Q: How does a nanobody grip a surface where greasy helical side chains lie beside acidic loops? The target is a PIN domain-containing protein from Pseudomonadota.

Target sequence: MIGVDTNILLRLWLDDDPAQGRRIDALLAEHGGAPGSLLVTDVVLAEAVWTLRSAFSQDKAAQLSAVRSLLDEAAFAFEDREAIGRAVAMFESASCGFSDCLVVAKHAHQGCDFTATFDRAMRKLPGVRVL

Starting nanobody: QVKLEESGGGLVQAGGSLRLSCAASGRTSIIVRMGWFRQTPGKERELVAAIRMLGDITHYADSVKGRFTISRDNAKSTVYLQMNSLKPEDTAVYYCAARTMLTRKYYWGPGTQVTVSS

Structure prediction before any mutation:
């Protein structure tokens, strides 16, 4: 098992850098290919999705497609796959960002009564209390 | 597993138009690029047009710019190549190709013949 950072995910999703792509191919030939061999932590996933929006101007549909592609690829492992799935479902209709949805999903999976926030954009998410 | 199937090839007179379709099936959510290549006997396959799935960013070979347009359907499982102002030099077998996130090798369709008569 190896961990992948935000830049690895961006190169895989965007397919926009042939030289870095070839180096990733060499890494995967040596270490990748088995189910669960590539760990994506929640921190990396949240940063990567934010970067798609902020640096690469990708809209919500593209962000959802990117996260779903990781969930559909057996080689990736996650800290909490169920929380990611719930975050995707929330994000589809949310006015807030993917990372906000992931935060709420993770809190629910940890047994929190609700998520407290000052962000009014989160008010419609399940289990959220806007102060 | 990704499978690709082309349609829309055929015979056309110079100056005419054709529309090729490529239906992707299987694990289409992991496709990051689709495109069209063409090959004439005795030559290597050459890129004609490509589309990156995130952002619908398109690329064209210089020989087809302004004449050919690559696009996707709303469900994004089918890619099209609209070929206008066809020339005899466009005669080739046209292959749909897809690249997935974790492999850099292309999945290929079986190909469709396009023949442009002078």
């Amino acid at each position: 098992m190896i961990g992948v950072d935000t830049n690895i995910l961006l190169r895989l999703w965007l397919d926009d850098d042939p030289a870095q792509g070839r180096r990733i191919d060499a890494l995967l030939a040596e270490h990748g290919g088995a189910p669960g061999s590539l760990l994506v932590t929640d921190v990396v996933l949240a940063e990567a999705v934010w970067t798609l929006r902020s640096a690469f101007s990708q809209d919500k549909a593209a962000q959802l497609s990117a996260v779903r592609s990781l969930l559909d690829e057996a080689a990736f492992a996650f800290e909490d796959r169920e929380a990611i799935g719930r975050a995707v479902a929330m994000f589809e209709s949310a006015s807030c960002g993917f990372s906000d949805c992931l935060v709420v999903a993770k809190h629910a999976h940890q047994g929190c009564d609700f998520t407290a926030t000052f962000d009014r954009a989160m008010r419609k998410l399940p289990g959220v209390r806007v102060l | 597993q990704v499978k690709l199937e082309e349609s829309g090839g055929g015979l056309v007179q110079a100056g005419g138009s054709l529309r090729l379709s490529c239906a992707a099936s299987g694990r289409t959510s992991i496709i990051v690029r689709m495109g069209w290549f063409r090959q004439t006997p005795g030559k290597e396959r050459e890129l004609v047009a490509a589309i990156r799935m995130l952002g619908d960013i398109t690329h064209y070979a210089d020989s087809v710019k302004g004449r050919f347009t690559i696009s996707r359907d709303n469900a994004k499982s089918t890619v099209y190549l609209q070929m206008n102002s066809l020339k005899p030099e466009d005669t080739a077998v046209y292959y749909c190709a897809a690249r997935t996130m974790l492999t850099r090798k292309y999945y290929w369709g079986p190909g469709t013949q396009v023949t442009v008569s002078s």

A: It has to cover the hydrocarbon while leaving the carboxylates water or polar partners. The structures and binding effects here, however plausible, are computed rather than measured. Numbering runs sequentially along each chain, not by an antibody scheme. Every swap is in the binder, and each step is compared with the reference, the best design so far.

Q: The first step is S29→P, I30→V and L54→S. In CDR1, S29 hydrogen-bonds to target D72 and I30 rests against it; in CDR2, L54 lies on target W13, L14 and A62. Is this variant a poorer binder?

A: Yes, it is predicted to be far poorer, and has no reliable pose. Losing a hydroxyl and a greasy contact could both hurt, but the swaps cannot be separated.

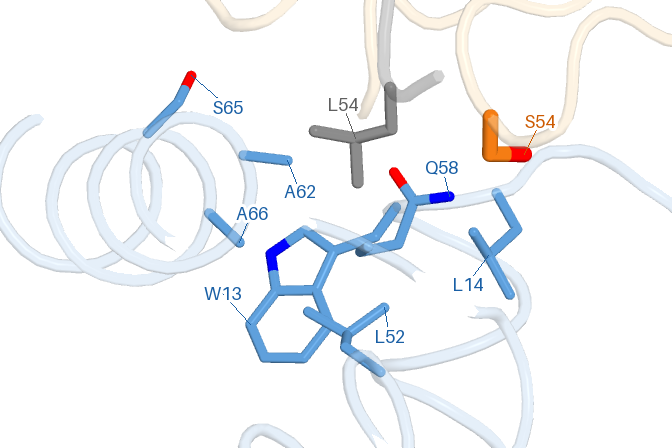
L54→S near target W13, L14 and A62, with the old side chain gray, the new one orange and target residues blue. In every panel, a dashed line is a polar contact in that particular model; the text goes by what most predictions agree on, which may be fewer bonds.

Q: R27 in CDR1 hydrogen-bonds to the backbone of target D72. After R27→Y, is binding up, down or flat?

A: Down, in the prediction. Tyrosine finds no lasting partner, and contacts shift elsewhere, with S29 losing its bond to target D72. Arginine probably helps hold this loop in place.

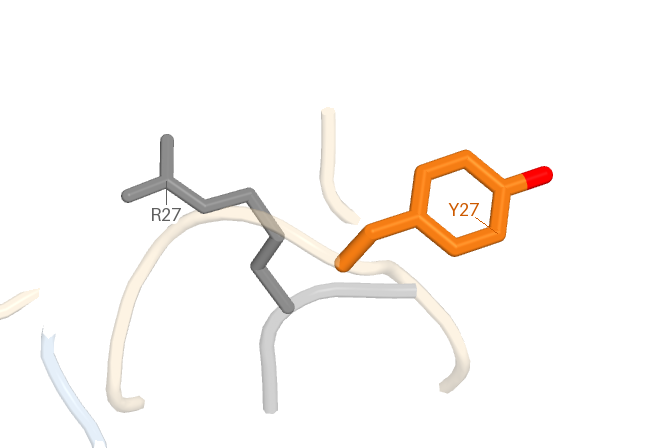
R27→Y, with the old binder laid onto the new pose and no target residue near enough to draw.

Q: R99 in CDR3 forms a salt bridge with target D15. Could R99→H boost affinity?

A: No, it is expected to reduce it. Histidine hydrogen-bonds to D15 but is mostly neutral, so the lost charge pairing may be the cost in this design.

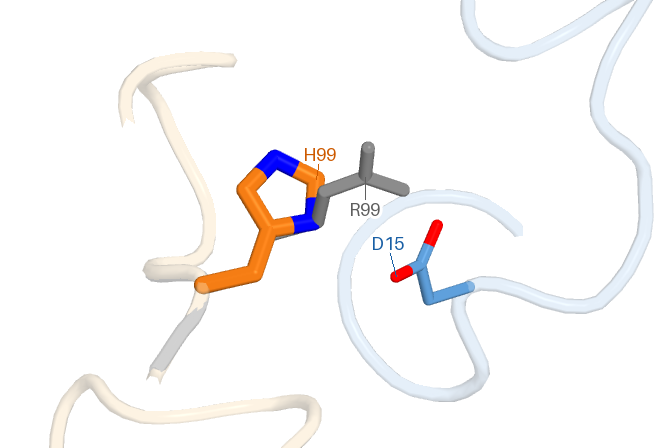
R99→H beside target D15.

Q: Next come R52→N, G55→S, M101→I and L102→I. In CDR2, R52 touches target D16, and the G55 backbone bonds to target Q58. In CDR3, M101 meets target L12, S69, L70 and F76, while L102 meets target L12, L28, L38, E73 and F76. Is this a poorer binder?

A: No, it is predicted to be better, and becomes the reference. N52 hydrogen-bonds to the backbone of target W13 and L14, while S55 makes only glancing contact. Both isoleucines lie against target E73 and F76, and I101 also reaches L12 and W13. The new bonds and stiffer, branched side chains may help, though no swap earns the credit alone.

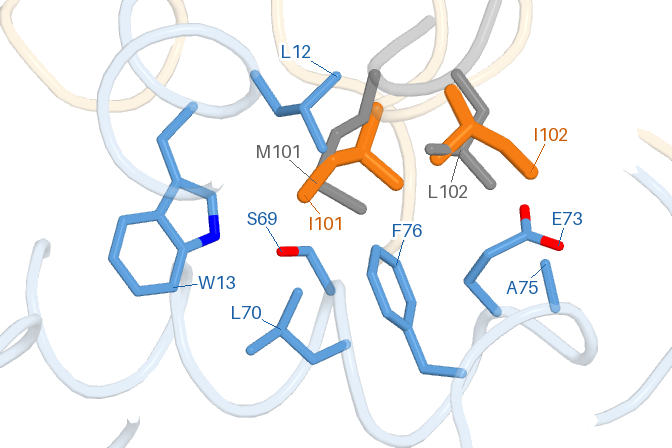
M101→I and L102→I among target L12, W13, E73 and F76.

Q: Now R27→Y, S55→P and I102→Y. R27 bonds to target D72, S55 grazes target L14 and Q58, and I102 touches target E73 and F76. Up, down or flat?

A: Modelled binding is far down. Y102 spreads across target L28, L38 and their neighbours and bonds to the backbone of target G33, while P55 still only grazes. But Y27 has no stable contact, and N52 loses its bond to target W13. Those losses may outweigh the added surface.

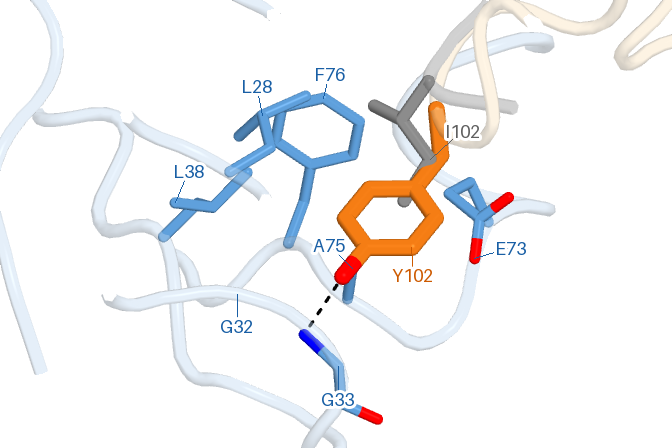
I102→Y near target L28, G33, L38 and E73.

Q: Could R99→K, I101→L and I102→N strengthen binding? R99 pairs with target D15, and the isoleucines cover the patch around target F76.

A: No, a large loss is predicted. K99 keeps the salt bridge, but neither L101 nor N102 holds target F76, and R27 and S29 lose their bonds to target D72. Uncovering the hydrophobic patch is a plausible cause.

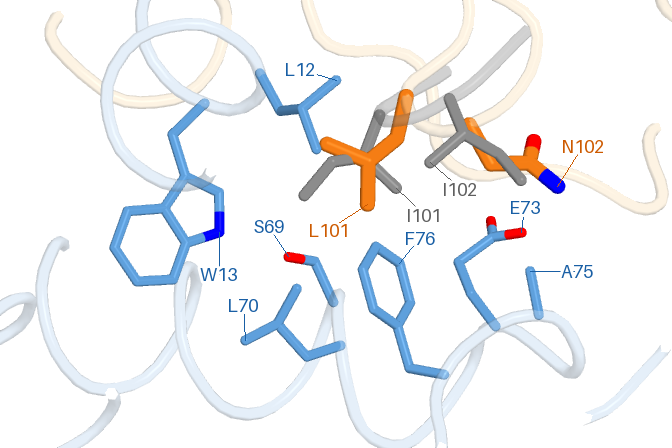
I101→L and I102→N near target L12, S69, E73 and F76.

Q: L54 now sits against target W13, A62 and A66. Does L54→I make a poorer binder?

A: No, a better one by prediction, and it is the new reference. I54 lies along target A62, S65 and A66. Branching closer to the backbone seems to suit this helix face of small residues.

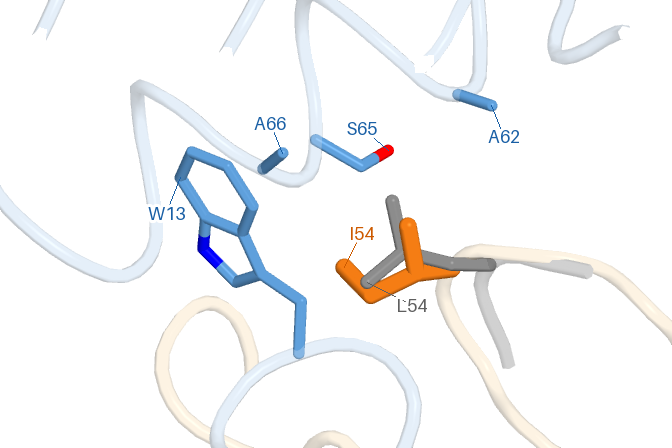
L54→I beside target W13, A62, S65 and A66.

Q: S29 touches target D72 and hydrogen-bonds to it. Which way does binding go after S29→T?

A: Computed binding goes down. Threonine loses the bond and merely brushes target E73. Its extra methyl may keep the hydroxyl from lining up.

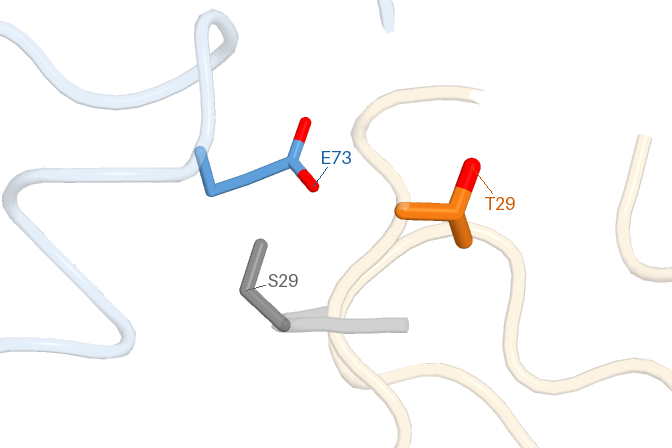
S29→T near target E73, with the old binder laid onto the new pose.

Q: V32 in CDR1 only skims target L12 and W13. Could V32→T raise affinity?

A: No, it is expected to stay about level, so the reference keeps valine. Threonine skims the same pair, suggesting that a similar shape suffices here.

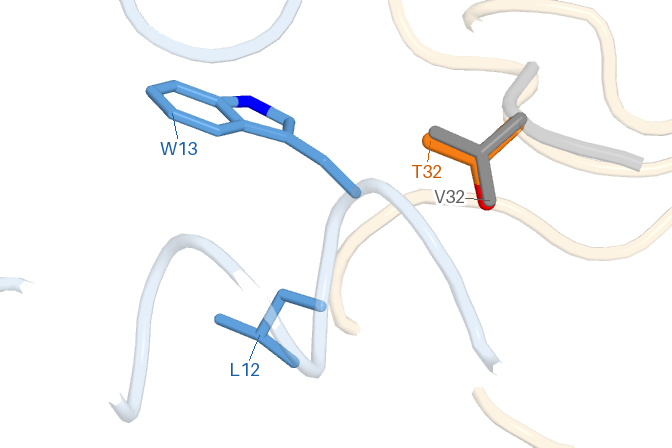
V32→T beside target L12 and W13.

Q: I102 rests on target L28, E73 and F76. Is the I102→D variant a poorer binder?

A: Yes, far poorer in the prediction, with no trustworthy pose. A carboxylate would presumably be costly to bury against leucine and phenylalanine, and repelled by target E73.

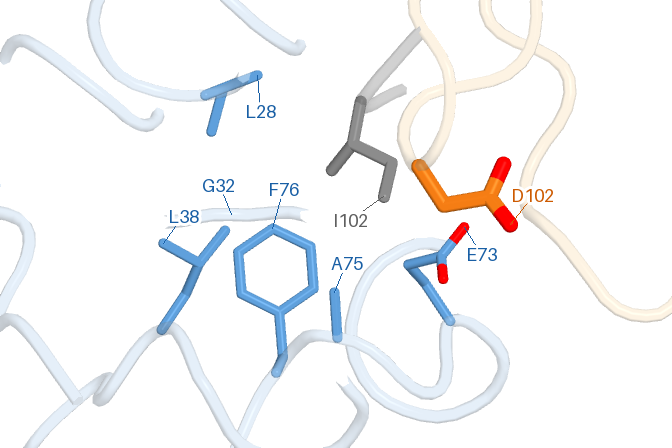
I102→D laid onto the earlier design's pose, near target L28, E73 and F76.

Q: And V32→G, removing that light touch on target L12 and W13: up, down or flat?

A: Predicted binding falls steeply. Glycine makes no lasting contact, I30 loses target E73, and I101 loses target E73 and F76. A branched side chain here may brace the binder's own loops.

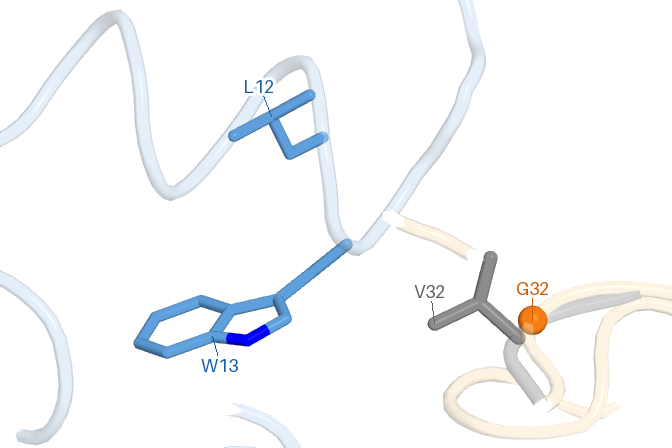
V32→G beside target L12 and W13.

Q: Take I30→T, D56→G and R99→H. I30 touches target D72 and E73, D56 in CDR2 has no regular partner, and R99 pairs with target D15. Could these boost binding?

A: Yes, a gain is predicted, and all three enter the reference. T30 keeps the same neighbours, G56 stays out of contact, H99 hydrogen-bonds to target D15, and binder R33 regains a bond to that residue's backbone. Since R99→H alone hurts the starting design, the gain may come from its companions or the changed background. Threonine could suit the polar rim, and removing D56 could ease repulsion from an acidic target.

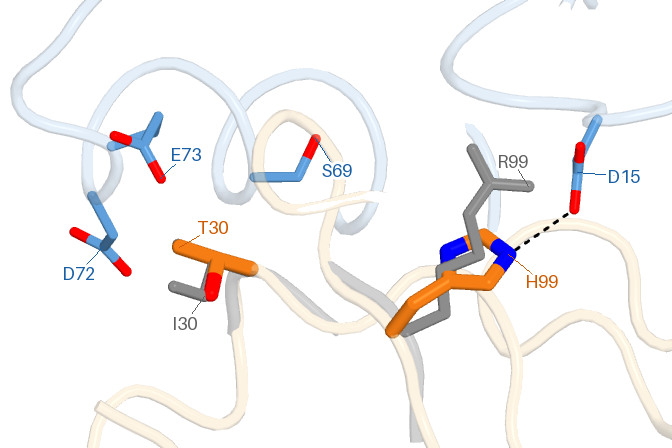
I30→T and R99→H with target D15, D72 and E73.

Q: What about V32→F, I54→Y and I102→Y? V32 brushes target L12, W13 and D15; I54 meets target W13, A62, S65 and A66; I102 meets target L28, E73 and F76. A poorer binder?

A: Yes, predicted to be much poorer, and no dependable pose emerges. Three aromatic rings may crowd the interface, but there are no contacts to show it.

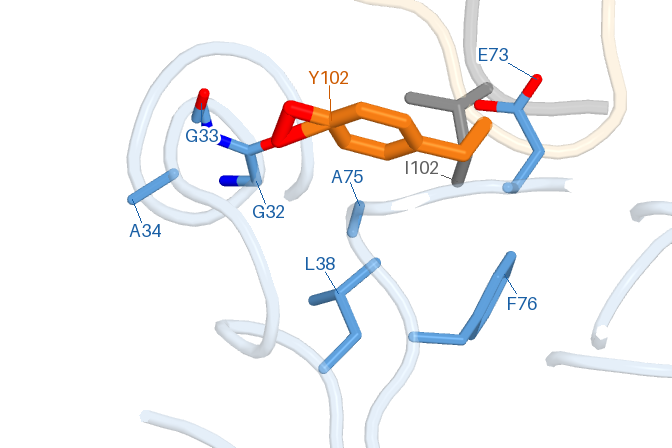
I102→Y near target L38, E73 and F76.

Q: Now V32→T, R33→V, N52→K and H99→R. V32 has that same light touch, R33 in CDR1 holds target D15 by salt bridge and backbone bond, N52 bonds to target W13 and L14, and H99 to target D15. Up, down or flat?

A: Down, as modelled. T32 still skims, R99 restores its salt bridge, and K52 bonds to the backbone of target D15. But V33 only leans on D15, and asparagine's two bonds are gone, which probably costs more than is gained.

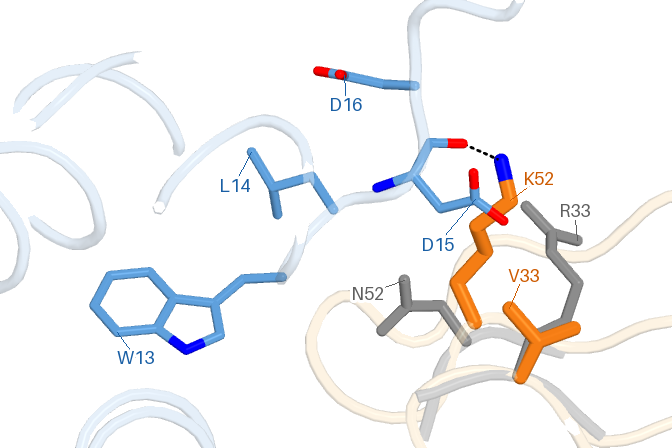
N52→K and R33→V beside target W13, L14, D15 and D16.

Q: Given that double hold of R33 on target D15, could R33→K improve affinity?

A: No, it is expected to stay about level, and arginine remains. Lysine keeps the salt bridge without the backbone bond, so charge seems to be what counts.

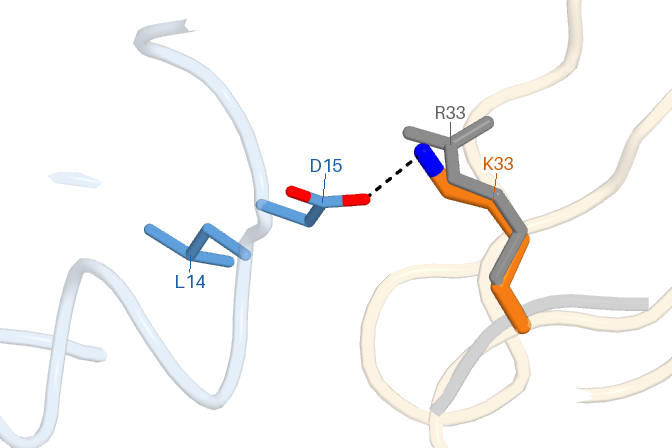
R33→K beside target L14 and D15.

Q: Which design is best overall?

A: The one carrying I30→T, R52→N, L54→I, G55→S, D56→G, R99→H, M101→I and L102→I. It is predicted to bind far better than the start, with a confidently modelled interface.

Final sequence: QVKLEESGGGLVQAGGSLRLSCAASGRTSTIVRMGWFRQTPGKERELVAAINMISGITHYADSVKGRFTISRDNAKSTVYLQMNSLKPEDTAVYYCAAHTIITRKYYWGPGTQVTVSS

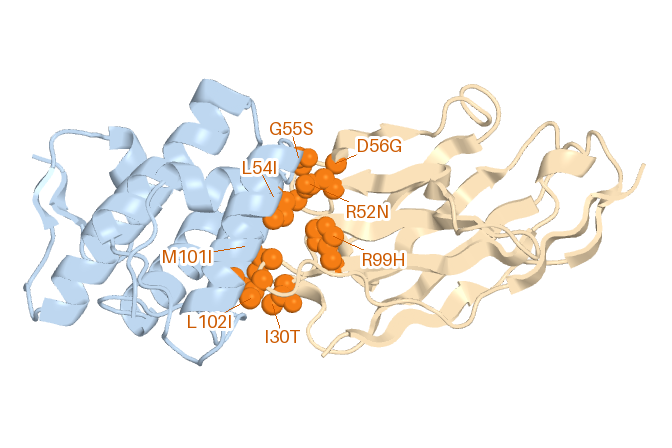
The final complex, with the target pale blue, the binder pale orange and side chains that differ from the start as orange spheres.

Q: So what does this target want from a binder?

A: The predictions favor compact, branched hydrocarbon on the greasy surfaces: I54 along the target helix from A62 to A66, and I101 and I102 over target L12, L28 and F76. Around these they favor polar partners. Target D15 takes a positive side chain at binder position 33, a hydrogen bond from H99 and a salt bridge from R104, which also pairs with target D25. R27 and S29 hold target D72, with T30 alongside, and N52 bonds to the backbone of target W13 and L14. Of the retained swaps, only L54→I shows a predicted benefit on its own.

The predictions disfavor aspartate at binder position 102, glycine at 32, tyrosine at 27 and threonine at 29. Aromatic bulk at 32, 54 and 102 also looks unpromising, though that evidence comes only from combined swaps.